The starting design was a nanobody directed at the epsilon subunit of DNA polymerase III from Bacteroidota. All structures and binding outcomes here are computed predictions, with no measured affinity behind them.

Target sequence: MQLGREENQWVFYPILPYFSRIFVYYFFIMFAIVDIETTGGAYDTSRITEIAILRHDGQKVIDSYQTLINPKCWIPGFITQLTGIDNQMVRDAPTFEEIADDVRRMTQNAAFVAHNVTFDYGFVRREFGRLDEYFDRDTLCTVRLSRKIFPGYKSYSLGNICRDLQIQHTNHHRAMGDAAATTLLFELLLQHDKQGLLKGWIL

Starting nanobody, numbered sequentially rather than by an antibody scheme: QVQLVESGGGLVQAGDSLRLSCAASGRTSSLTIMGWFRQAPGKERERVASIFLRSGVTDYADSVKGRFTISRDNAKRTLYLQMNTLKPEDTAVYYCAARDEDYDLYWGQGTQVTVSS

The predicted pose of the binder on its target:
Amino acid sequence: MQLGREENQWVFYPILPYFSRIFVYYFFIMFAIVDIETTGGAYDTSRITEIAILRHDGQKVIDSYQTLINPKCWIPGFITQLTGIDNQMVRDAPTFEEIADDVRRMTQNAAFVAHNVTFDYGFVRREFGRLDEYFDRDTLCTVRLSRKIFPGYKSYSLGNICRDLQIQHTNHHRAMGDAAATTLLFELLLQHDKQGLLKGWIL
Amino acid sequence: QVQLVESGGGLVQAGDSLRLSCAASGRTSSLTIMGWFRQAPGKERERVASIFLRSGVTDYADSVKGRFTISRDNAKRTLYLQMNTLKPEDTAVYYCAARDEDYDLYWGQGTQVTVSS
Repeated sequence: MQLGREENQWVFYPILPYFSRIFVYYFFIMFAIVDIETTGGAYDTSRITEIAILRHDGQKVIDSYQTLINPKCWIPGFITQLTGIDNQMVRDAPTFEEIADDVRRMTQNAAFVAHNVTFDYGFVRREFGRLDEYFDRDTLCTVRLSRKIFPGYKSYSLGNICRDLQIQHTNHHRAMGDAAATTLLFELLLQHDKQGLLKGWIL
Repeated sequence: QVQLVESGGGLVQAGDSLRLSCAASGRTSSLTIMGWFRQAPGKERERVASIFLRSGVTDYADSVKGRFTISRDNAKRTLYLQMNTLKPEDTAVYYCAARDEDYDLYWGQGTQVTVSS
């Protein structure tokens, strides 16, 4: 039916009055809000130990995925203290290769959204690179977007900006807790994007 | 830091086709999305078409769907707008625009498109 209408094949909601024209592009573009935990900060030498992905249509979360990942290397004690993820927890978890299909599916045809996206995107790209796969997505950074839409805060770390904007943030330093908080922040950013940094382009 | 230069505008008859080009120079590797906007006299600037530079995902204003096609040549750092079946309502100054990873916006100088009956 919808051939020739260059709209997103996922369009399901009717048009609301003037708000719907503002949100039409959000319905045609999908978002994958991603958070990871790792064995360290350098994606050349560190590995992912947990990933959470929330697939979002611009209005609400429509799918979610979370798993621990066996990094096939040692998790330093200070990382365990920070994240609560230790070597025993990941021993029986799937490797990144074993869950790559789920990551591919959850991020396909979607903008890769993360808080400080260079970090999460860099790690995910490197893991796919170890599988000889070129992982390429359009990215959106909630840190950078927050600095533009909500200027003037001392810190844009996820914990601090969520506290300052009164966004609920539970299970700090675990991937699903942080991904959920990032999703709430993203929704607030969309609501307050008065300059059209996302609206009117692709959203 | 990024410079955008449009070309290809002109005067055409209703029903004609026209192709606009936008040459991007400078620090273009940080750009994430490009698009075409237009402004008719006495009206607000409106989005015509946009394209994500990594994925190639495109979007169009309802008024141009099926008639206009946005595309790019990554090697040449050039953005195109193919405008078919032009109508007098398409008369406007057309602007190339880009947004970088820091959400800074860049605009070209504009090129006039005039469609006569």

The binder's I33, F37, R47, A97, R99 and L105 gathered around the target's helical W201. CDR2 met the target loop at D136 to D138. In CDR3, Y103 lay against target L140, R144, L145, K148 and L197, while E101 and D102 formed salt bridges with target R144, and D104 with K148. Every mutation was made in the binder, starting from the best design so far, the incumbent.

## Design 1

R54->S/D102->T/Y103->H was inferior by the score and yielded no reliable pose. The mutations removed R54's salt bridge to target D136, D102's to target R144, and the tyrosine that rested on target L140 and L145. Any of these losses could have contributed.

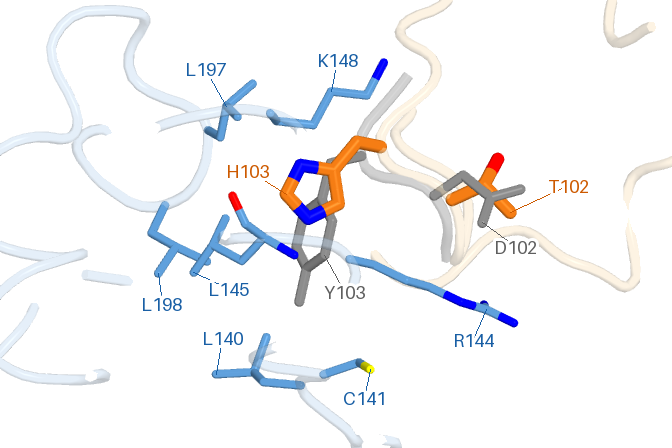
Y103->H/D102->T overlaid on the earlier pose near target L140, R144 and K148, with old side chains gray, new ones orange and target residues blue. The close-ups each come from a single predicted structure, whose polar contacts are dashed; the text counts only contacts that most of the models share.

## Design 2

R54->D/S55->V was a poorer predicted binder, with no dependable placement. Aspartate would bring negative charge toward target D136, formerly R54's partner, and valine lacks the hydroxyl that S55 offered target D138.

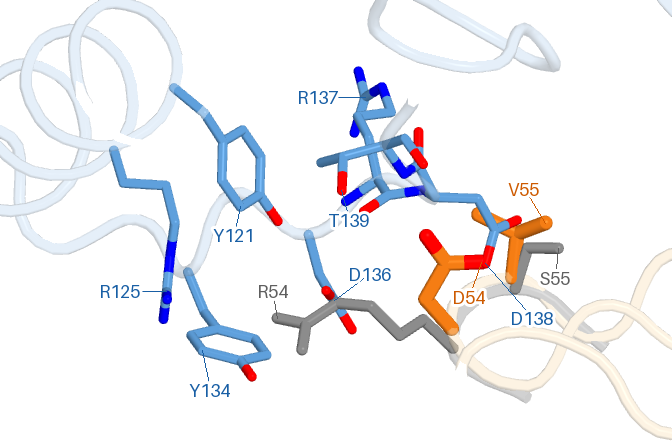
R54->D/S55->V overlaid on the earlier pose beside target D136, R137 and D138.

## Design 3

I33->L/D59->L came out ahead in the prediction and became the incumbent. Position 33 kept its contact with target W201. D59 had only grazed target F28, whereas L59 packed against F27 and I202, suggesting that this greasy patch preferred a hydrocarbon to a charge.

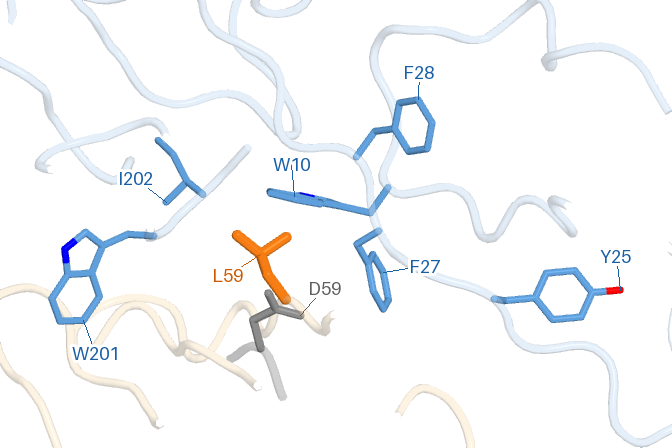
D59->L near target F27, F28 and I202.

## Design 4

F52->Y/A98->L was expected to be a weaker binder. The pose moved, and Y52 kept target D138 and I202 but lost I29. Position 98 remained at the fringe of target W201, so its added bulk supplied no new packing.

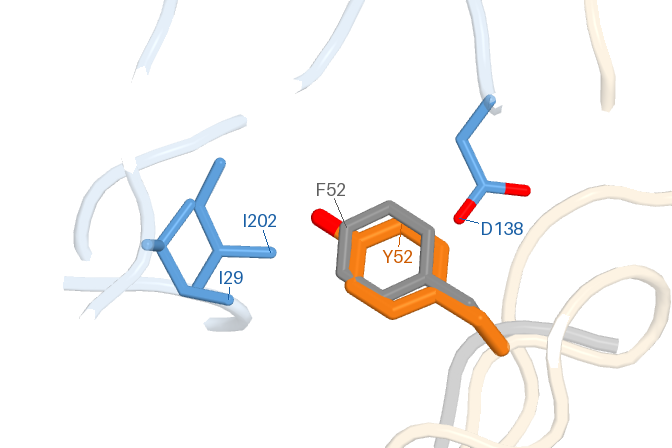
F52->Y beside target I29, D138 and I202.

## Design 5

With G35->L/S50->F/R99->Y, the prediction fell far behind and gave no credible pose. All three positions bordered target W201, and S50 and R99 had hydrogen-bonded to the target backbone at W201 and L197, respectively. The bulkier replacements may have crowded the tryptophan.

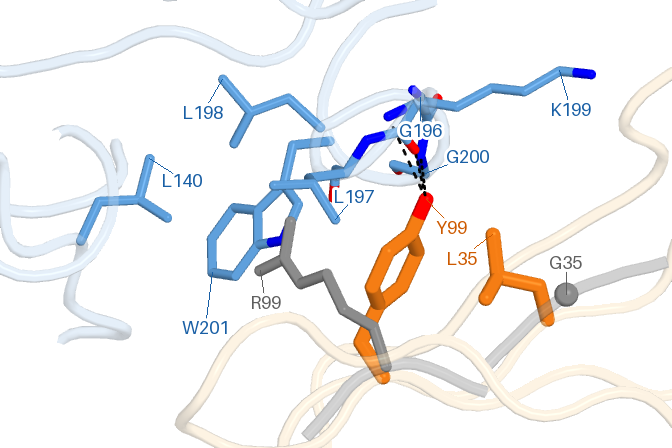
R99->Y/G35->L around target L197, G200 and W201.

## Design 6

F52->N was about level by the score and was not retained. Asparagine exchanged packing on target I29, D138 and I202 for a hydrogen bond to D138, while binder S50 and S55 each lost a hydrogen bond. An aromatic ring appeared dispensable here.

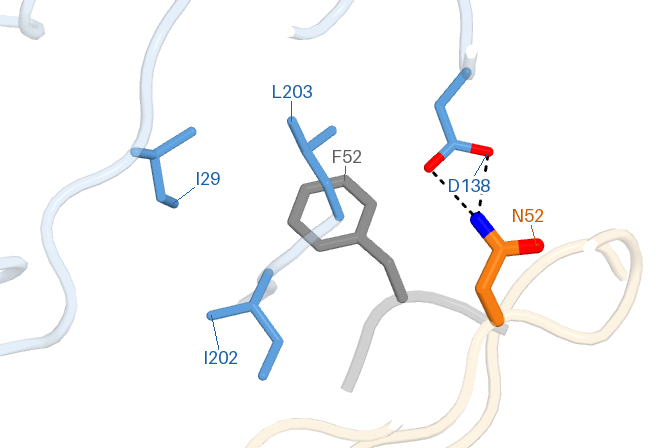
F52->N near target I29, D138 and I202.

## Design 7

M34->L/R54->Y/A98->F was a much poorer predicted binder and could not be placed reliably. Tyrosine could not replace the salt bridges that R54 made to target D136 and D138 in the incumbent. Positions 34 and 98 had scarcely reached target W201, so their contacts explained little.

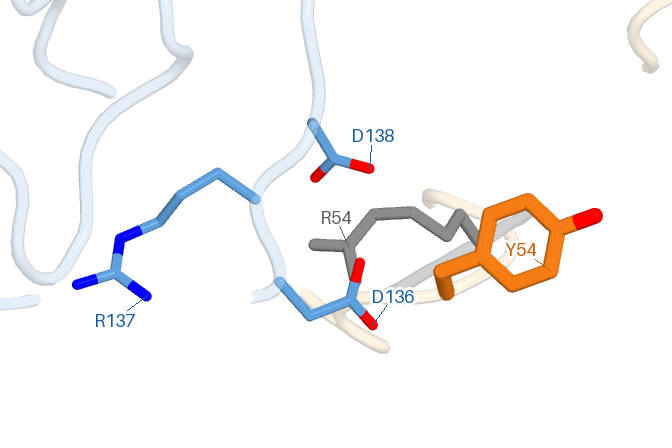
R54->Y overlaid on the earlier pose at target D136, R137 and D138.

## Design 8

R99->Q proved superior by the score and was carried forward. Glutamine kept the hydrogen bond to the target's L197 backbone and replaced packing on W201 with a hydrogen bond, a role suited to its neutral amide.

The pose also shifted. Binder L33 reached target G200, F37 moved from W201 to K199, and R47 bonded to the I202 backbone. Binder S50 lost its bond to target W201, and F52 left I202.

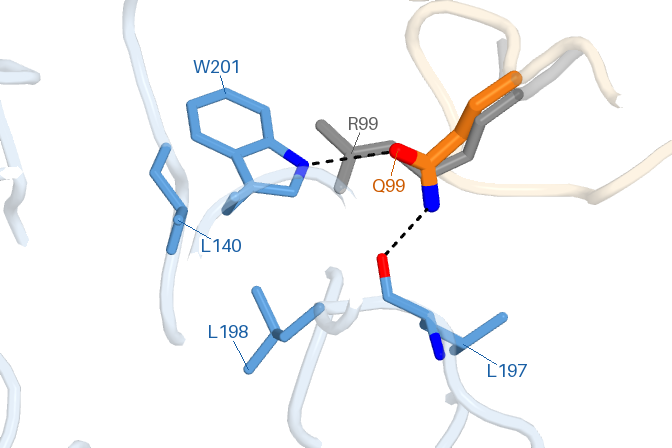
R99->Q beside target L197 and W201.

## Design 9

L33->W/S55->M left predicted binding essentially unchanged, and the incumbent stayed. Tryptophan touched the same target residues as leucine, G200 and W201. Methionine traded a hydrogen bond to target D138 for packing on D136. Small gains and losses elsewhere may have cancelled.

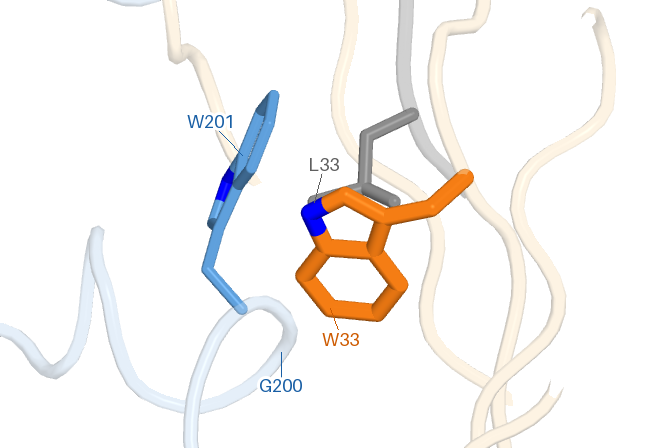
L33->W against target G200 and W201.

## Design 10

F52->T/V57->L was expected to be a stronger binder and became the incumbent. Threonine gave up target I29 but still packed on D138 and W201, and added a hydrogen bond to D138. The longer L57 left target F27 for I29, N109 and A110. The binder backbone at 54 and 55 also gained bonds to target D138, suggesting a closer fit of CDR2.

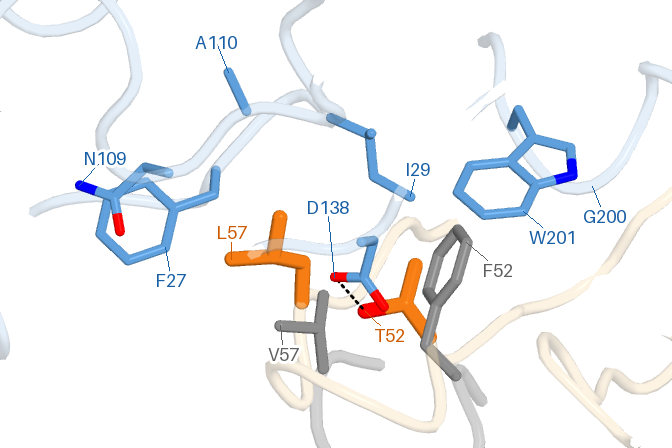
F52->T/V57->L among target I29, N109, A110, D138 and W201.

## Design 11

T52->F/L57->V/L59->D, which restored three starting residues, was far inferior by the score. The pose shifted, position 52 lost its hydrogen bond to target D138, and V57 returned to target F27. L59 had contacted target F28, I29, W201, I202 and L203, but aspartate only brushed W201 and I202. Renewed binder contacts with W201 elsewhere did not compensate.

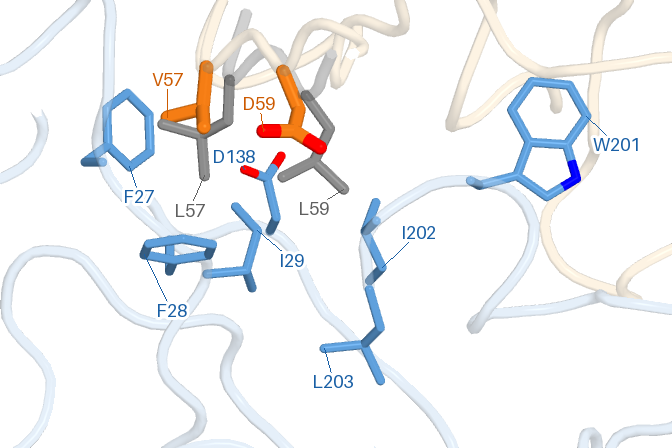
L59->D/L57->V near target F27, F28, I29 and I202.

## Design 12

R54->S/S55->R/L59->D came out far behind in the prediction, without a trustworthy pose. Serine could not match R54's reach across target D136 to D138, and S55's hydroxyl was gone. Aspartate again replaced the leucine in the hydrophobic patch, a plausible but unproven cause.

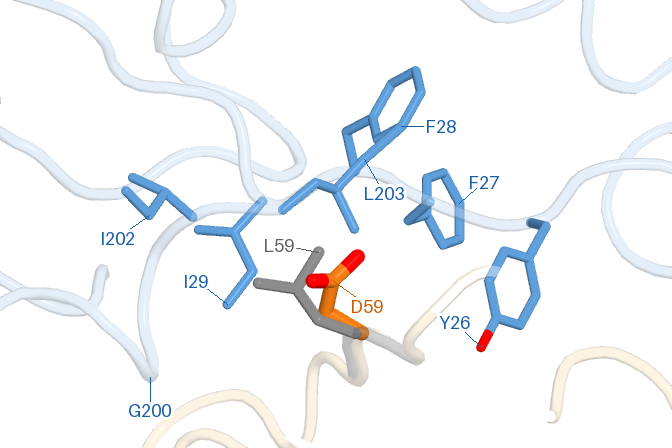
L59->D overlaid on the earlier pose near target F28, I29, I202 and L203.

## Design 13

R54->I gave a better predicted binder and was kept. Isoleucine preserved the packing on target D136, R137 and D138 and the backbone bond to D138. It gave up the D136 salt bridge and a hydrogen bond to target Y134, but also removed a positive charge near target R125, which may have helped. Losing that salt bridge was therefore unlikely, by itself, to explain the earlier setbacks.

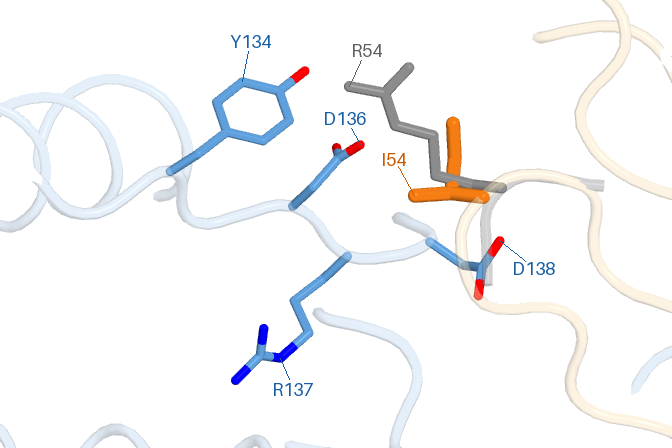
R54->I alongside target Y134, D136, R137 and D138.

## Design 14

T58->H made no appreciable difference to the prediction and was set aside. Threonine had no consistent target contact. Histidine reached target F27, apparently too peripheral a contact to matter.

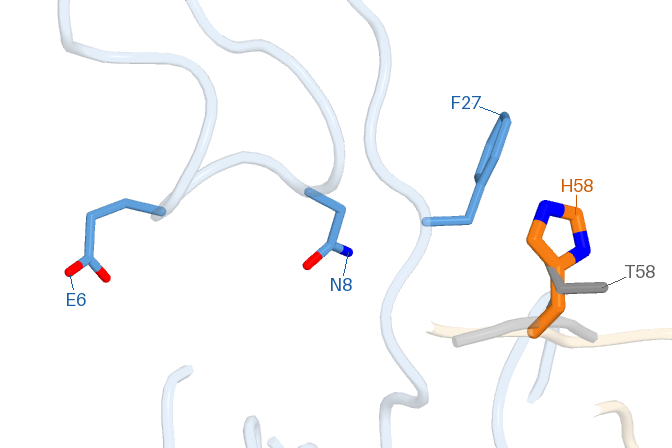
T58->H near target F27.

## Design 15

L53->M/S55->R/D102->T came out ahead in the prediction and replaced the incumbent. Positions 53 and 55 kept their backbone bonds to target D138. R55 lost the serine's side-chain bond but packed along target D136 to D138 and formed a salt bridge with D136, despite the nearby positive charge of R137. T102 surrendered a salt bridge to target R144 and a backbone bond to K148. The new CDR2 contacts may have outweighed those losses, although no mutation was tested alone.

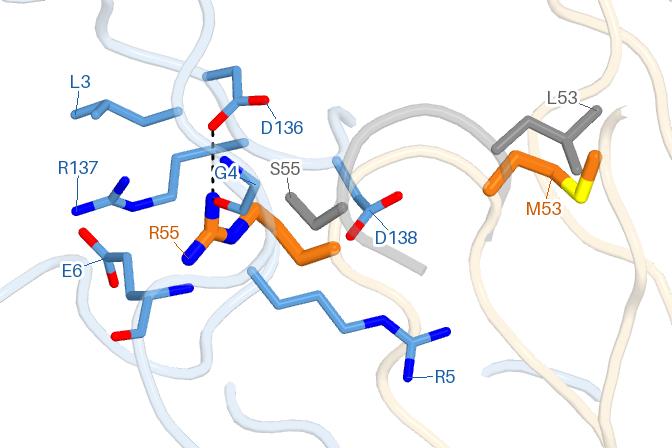
S55->R/L53->M near target D136, R137 and D138.

## The resulting interface

Design 15 was the best overall, far superior to the start by the score, with a confidently predicted interface. It carried I33->L/F52->T/L53->M/R54->I/S55->R/V57->L/D59->L/R99->Q/D102->T.

Final sequence: QVQLVESGGGLVQAGDSLRLSCAASGRTSSLTLMGWFRQAPGKERERVASITMIRGLTLYADSVKGRFTISRDNAKRTLYLQMNTLKPEDTAVYYCAAQDETYDLYWGQGTQVTVSS

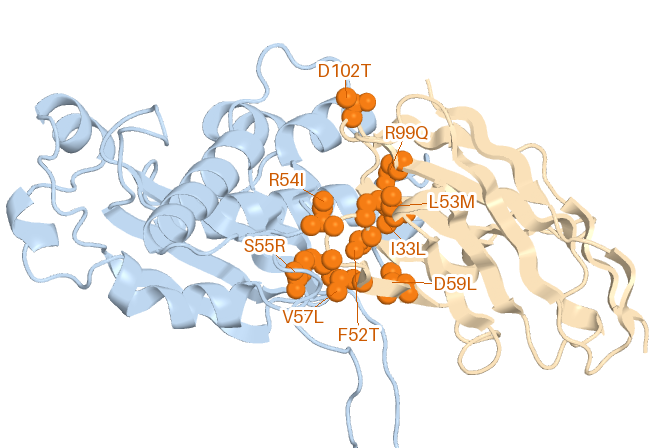
The final complex, with the target pale blue, the binder pale orange and side chains changed from the start as orange spheres.

The predictions favored aliphatic packing on the target's hydrophobic surface: binder L59 against F28, I29, I202 and L203, L57 against I29 and A110, and L33 against G200 and W201. Glutamine at binder position 99 was preferred to arginine for hydrogen bonding to target L197 and W201.

At target D136 to D138, the favored CDR2 offered backbone hydrogen bonds from positions 53 to 55, a small polar threonine at 52, isoleucine at 54 and arginine at 55. In CDR3, the best design retained Y103 against target L140, R144 and L145, and D104 opposite K148, while the charge at 102 appeared expendable.

The predictions argued against aspartate at binder position 59, serine, aspartate or tyrosine at 54, and added bulk at 35, 50, 98 and 99 around target W201. These warnings all came from combined mutations, so the share of each remained uncertain.